# Mutating a minibinder against enamine deaminase RidA

The target was enamine deaminase RidA.

Target sequence: MTVTTTNAAATDTTTDTARARIERVATTPDWYEPYRISQAIRAGGLIFVSGQAGFDEGGGTVDGGFLAQGRQAFRNVERVLAEAGATFADVVKVGIYVRNMAENLDDVIRLREEFLSLPYPADTLVEVSSLARPDWLIEVEVTALDR

Starting binder sequence: SIFEQAVARARELVERFLSEHLAAMKAEDPKGGKKVERALRRLSDLLERIQEQGEASIAQKRHMEVLFGQLAKHRDNPAVAQVLADLRAQAENI

All structures and effects on binding described here were computed, and none has been tested by experiment.

## 1. I58K and R62Y

The first variant combined I58K and R62Y in helix 3 of the binder, and its predicted affinity was much lower. In the starting design, I58 rested against target E114, while R62 lay against target F115 and formed a salt bridge with target E78. The variant could not be placed reliably on the target. Tyrosine lacks the charge needed for that salt bridge, a plausible cause, although the mutations were not separated. The starting design remained the parent sequence.

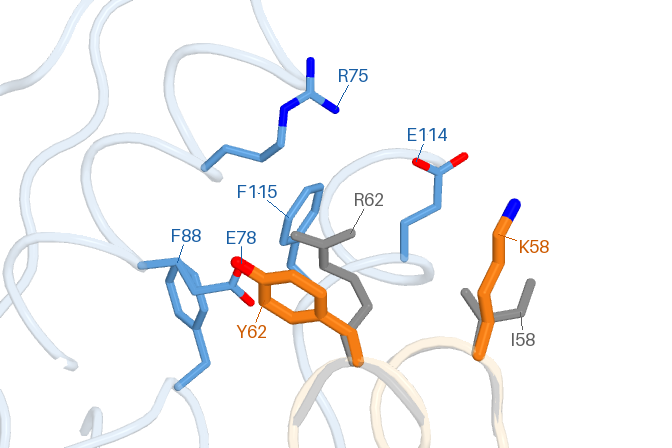
R62Y and I58K overlaid on the earlier pose near target E78, E114 and F115, with old side chains in gray, new ones in orange and target residues in blue. In every panel, a dashed line is a polar contact in that particular model; only those that persist from model to model count as bonds in the text.

## 2. H63N

With H63N in helix 3, predicted affinity increased sharply. Histidine had touched target F88 and A89 and formed a hydrogen bond to the backbone of target F115. The smaller asparagine instead sat against target T87, and binder V66 gained a contact with target A82. A compact side chain may have let the helix settle more comfortably, outweighing the lost hydrogen bond. This variant became the parent sequence.

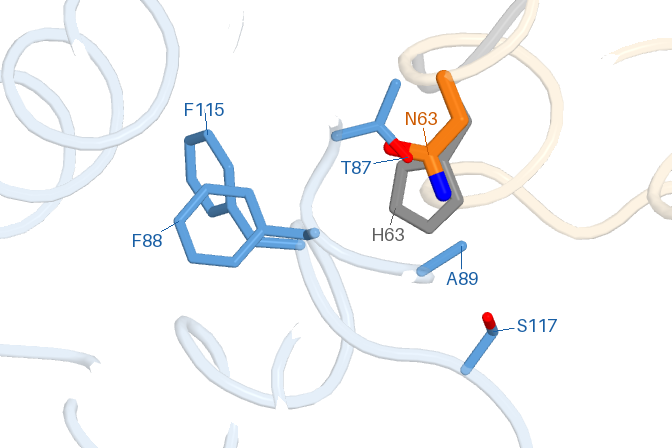
H63N with target T87, F88, A89 and F115.

## 3. Q70M

The modelled interface improved when Q70M was introduced farther along helix 3. Glutamine had donated hydrogen bonds to the backbone of target A82 and A86 and touched target G85. Methionine packed against all three, although binder V66 lost its contact with A82. A flexible, nonpolar side chain probably suited this patch of alanine and glycine better than an amide, which must shed water to make its hydrogen bonds. Q70M was carried forward with H63N.

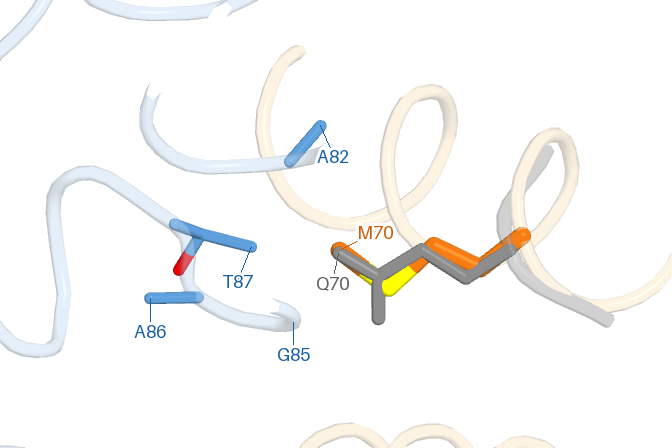
Q70M with target A82, G85, A86 and T87.

## 4. N63Y and V66H

Pairing N63Y with V66H in helix 3 decreased predicted affinity greatly. In the parent sequence, both binder residues touched target T87, and V66 also met target E78. No dependable binding arrangement emerged for the variant. Two rings on neighboring helical turns may have crowded the surface around T87, but neither mutation could be blamed alone. Both were discarded.

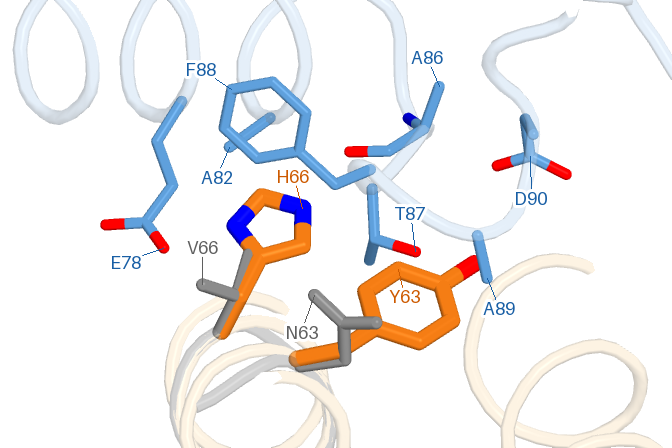
V66H and N63Y overlaid on the earlier pose near target E78, A82, T87 and F88.

## 5. R49V and A59R

This variant carried R49V in helix 2 and A59R in helix 3, and the modelled interface deteriorated severely. Binder R49 had only grazed target L118 and P119, whereas A59 had nestled against target F115 and L116. The variant's position on the target was too uncertain to assign new contacts. Forcing a long, charged arginine into the space of a methyl group seemed the likelier problem, though the pairing left this unproven. The parent sequence was retained.

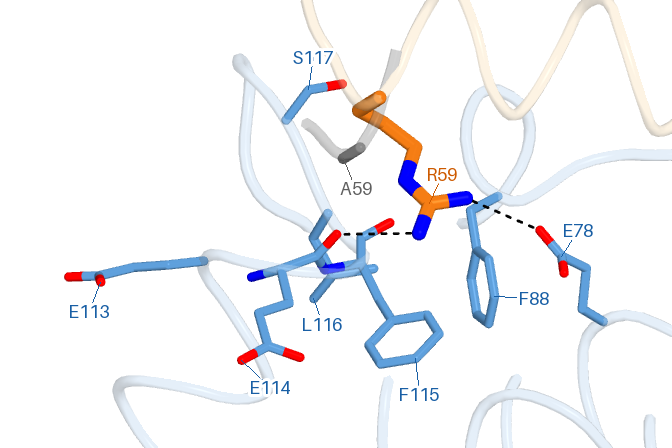
A59R with target E114, F115, L116 and S117.

## 6. N63W

Predicted affinity was lower with N63W in helix 3. Tryptophan exchanged asparagine's contact with target T87 for contacts with target F88, A89, L116 and S117, plus a hydrogen bond to the backbone of F115. This resembled the arrangement of the original histidine, which had also fared worse than asparagine. Reaching that patch with a ring apparently carried a cost that the broader contact did not repay. N63 stayed.

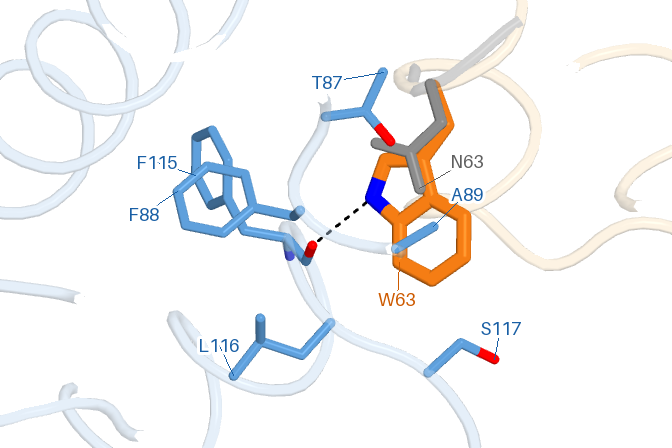
N63W with target T87, F88, A89, F115, L116 and S117.

## 7. R38S and R42K

Two mutations in helix 2, R38S and R42K, together gave higher predicted affinity. Binder R38 had stood close to the target's own R42, bringing positive charges together. Serine removed that pairing and formed a hydrogen bond to the backbone of target R147. At binder position 42, lysine preserved the salt bridge with target D90 and the hydrogen bonds to the backbone of target G85 and R147, and it also packed against D90.

Either reduced repulsion or a better fit of lysine could have explained the gain, and this variant alone could not distinguish them. Both mutations entered the parent sequence.

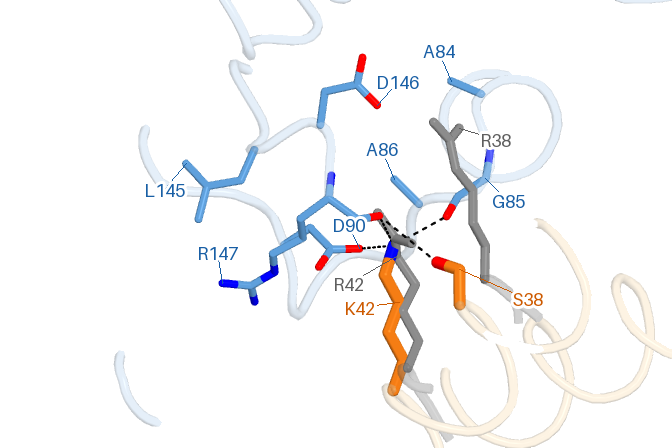
R42K and R38S with target G85, D90 and R147.

## 8. R49G

R49G in helix 2 left predicted affinity essentially unchanged. Arginine had merely brushed target L118 and P119, and glycine made no lasting contact with the target. Because the whole side chain could be removed with so little effect, it probably contributed little to the interface. The mutation was not kept.

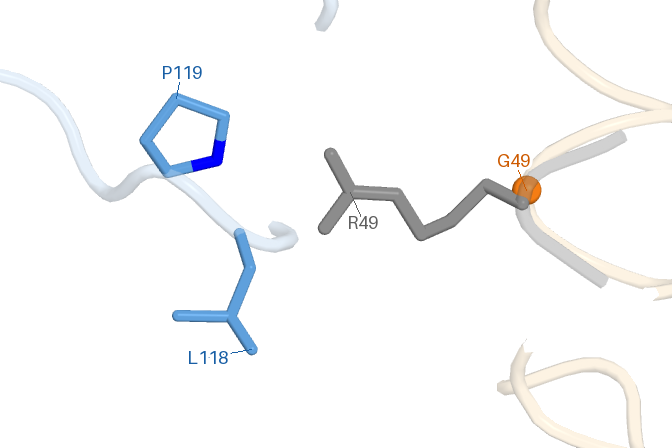
R49G with target L118 and P119.

## 9. A59G

Predicted affinity decreased with A59G in helix 3. Alanine had packed against target F115 and L116, with a hydrogen bond joining its backbone to that of target E114. Glycine made only glancing contacts with target residues E113 to L116, and binder S38 lost its hydrogen bond to target R147. The methyl group probably helped seat the helix, and glycine's flexibility may have loosened it further. The parent sequence kept A59.

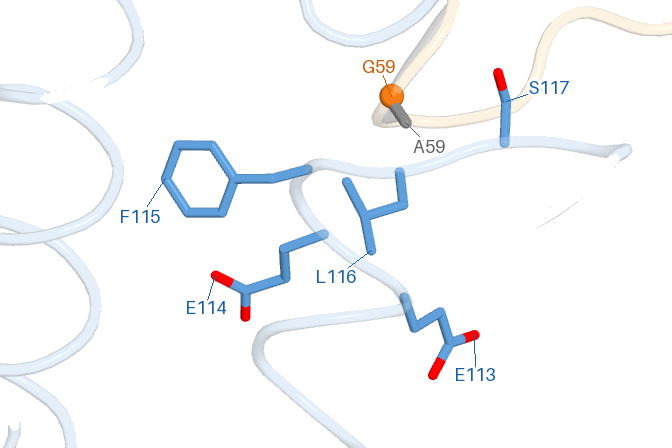
A59G with target E113, E114, F115 and L116.

## 10. R49N

With R49N in helix 2, the modelled interface was about as good as before. The shorter, neutral asparagine gave up the faint contacts with target L118 and P119 and found no stable replacement. As with glycine, the result suggested that arginine's length and charge were dispensable here. The parent sequence was unchanged.

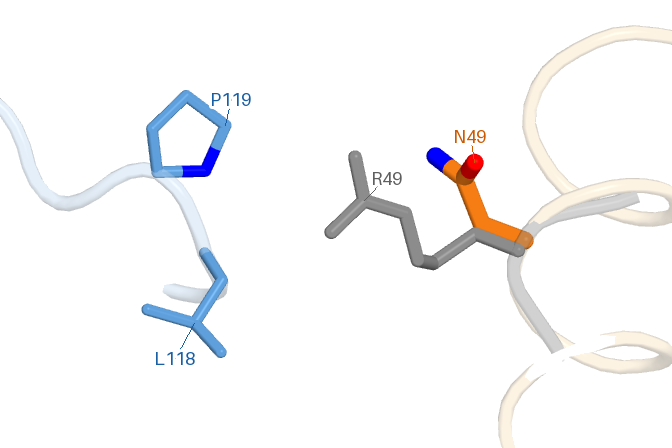
R49N with target L118 and P119.

## 11. R62V

The single mutation R62V in helix 3 caused a large decrease in predicted affinity. Arginine had supplied a salt bridge to target E78 and packing against target F115, and with valine the binder had no well-defined placement. Short, uncharged and branched near the backbone, valine was probably unable to fill either role. This result also suggested that losing R62 could have been enough to explain the first variant. R62 was retained.

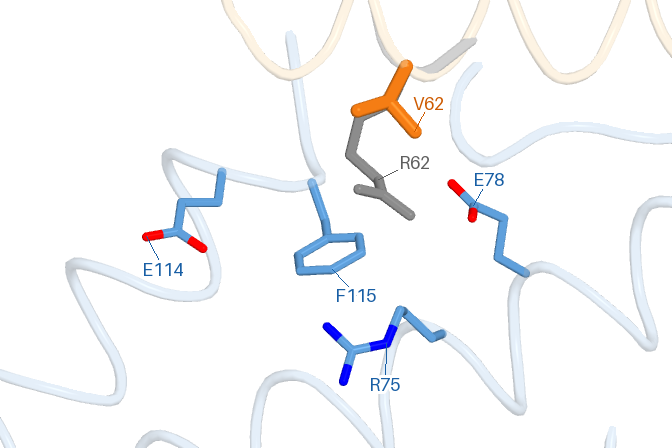
R62V overlaid on the earlier pose near target R75, E78, E114 and F115.

## 12. R49Y and V66A

When R49Y in helix 2 was combined with V66A in helix 3, the modelled interface deteriorated markedly. Tyrosine packed against target L118 and P119, which arginine had scarcely reached, and binder Q60 gained a contact with target S117. However, V66 had by this stage spanned target E78, A82 and T87, whereas alanine reached only T87. Binder M70 also lost its contact with A82.

Thinner packing around A82 offered a reasonable explanation, although a harmful effect of the tyrosine could not be excluded. Neither mutation was carried forward.

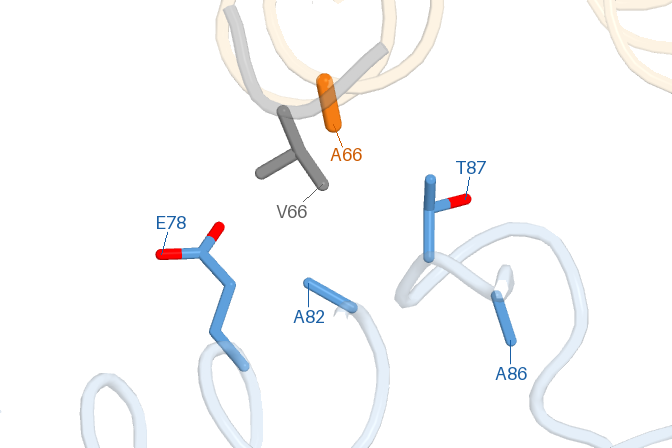
V66A with target E78, A82, A86 and T87.

## 13. V66W

Predicted affinity was far lower for V66W in helix 3. Valine had fitted among target E78, A82 and T87, but the tryptophan variant yielded no trustworthy model of the complex. Both side chains are hydrophobic, so the likely difficulty was the bulk of the indole ring in a closely packed site. V66 remained in the parent sequence.

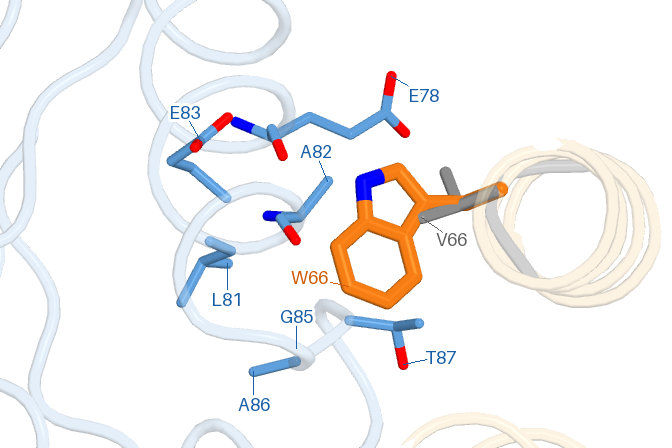
V66W overlaid on the earlier pose near target E78, L81, A82 and T87.

## 14. S38G

S38G in helix 2 made no appreciable difference to predicted affinity. Serine's hydrogen bond to the backbone of target R147 disappeared, and glycine had no persistent contact with the target. That bond therefore seemed to be worth little, as is common where water can take the place of a polar partner. The mutation was not adopted.

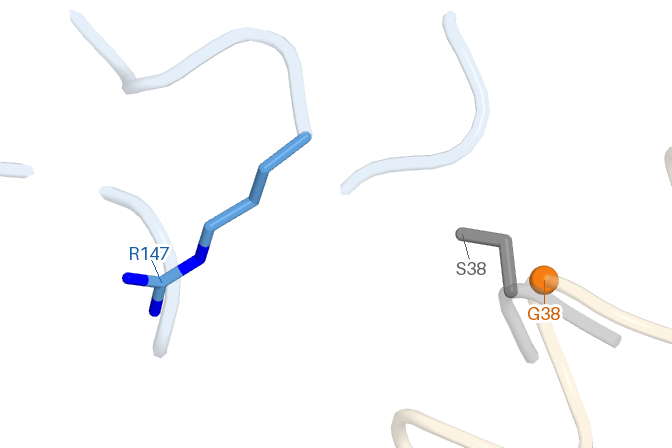
S38G with target R147.

## 15. S38R

Restoring the original helix 2 residue through S38R kept predicted affinity at about the same level. In place of serine's hydrogen bond, arginine leaned against target R147 and again approached the positive charge of target R42. Since this variant still carried binder K42, the gain in variant 7 probably came mainly from R42K rather than from relief of repulsion. The parent sequence kept S38.

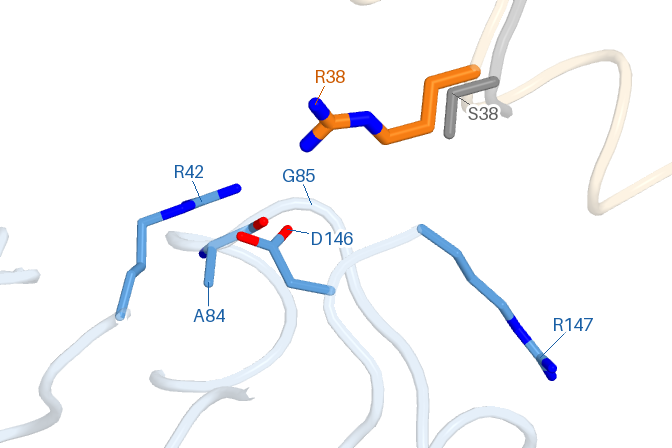
S38R with target R42, G85 and R147.

## The final design and what the predictions favor

The best design carried R38S, R42K, H63N and Q70M. Its predicted affinity was much higher than that of the starting design, and its interface was modelled with confidence.

Final binder sequence: SIFEQAVARARELVERFLSEHLAAMKAEDPKGGKKVESALRKLSDLLERIQEQGEASIAQKRNMEVLFGMLAKHRDNPAVAQVLADLRAQAENI

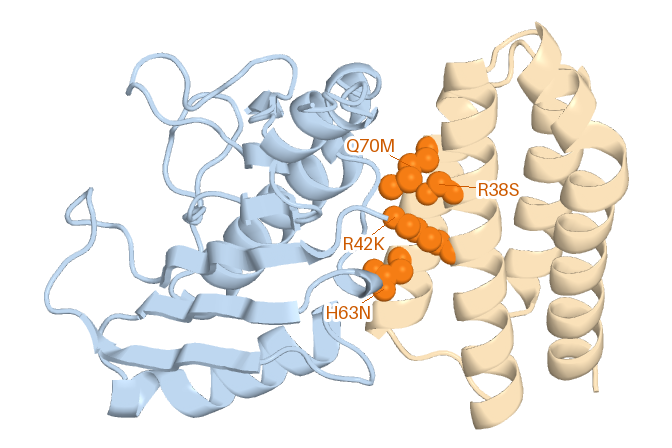
The whole final complex, with the target in pale blue, the binder in pale orange and side chains that differ from the start as orange spheres.

Against RidA, the predictions favor a closely fitted helix 3. Its key residues are a small alanine at binder position 59 against target F115 and L116, a long, positive arginine at 62 paired with target E78, and a compact asparagine at 63 beside target T87. A medium-sized valine at 66 and a flexible, nonpolar methionine at 70 cover the surface around target A82. Binder I58, L67 and K73 also meet the target, at E114, T87 and E83 respectively, but their individual contributions were not tested.

On helix 2, the predictions favor lysine at 42, paired with target D90, while positions 38 and 49 tolerated each single mutation tried. They argue against losing the arginine at 62, placing glycine or probably a bulky residue at 59, putting rings at 63, and greatly enlarging or probably shrinking residue 66. In these models, a side chain that suited its site mattered more than one that touched more of the target.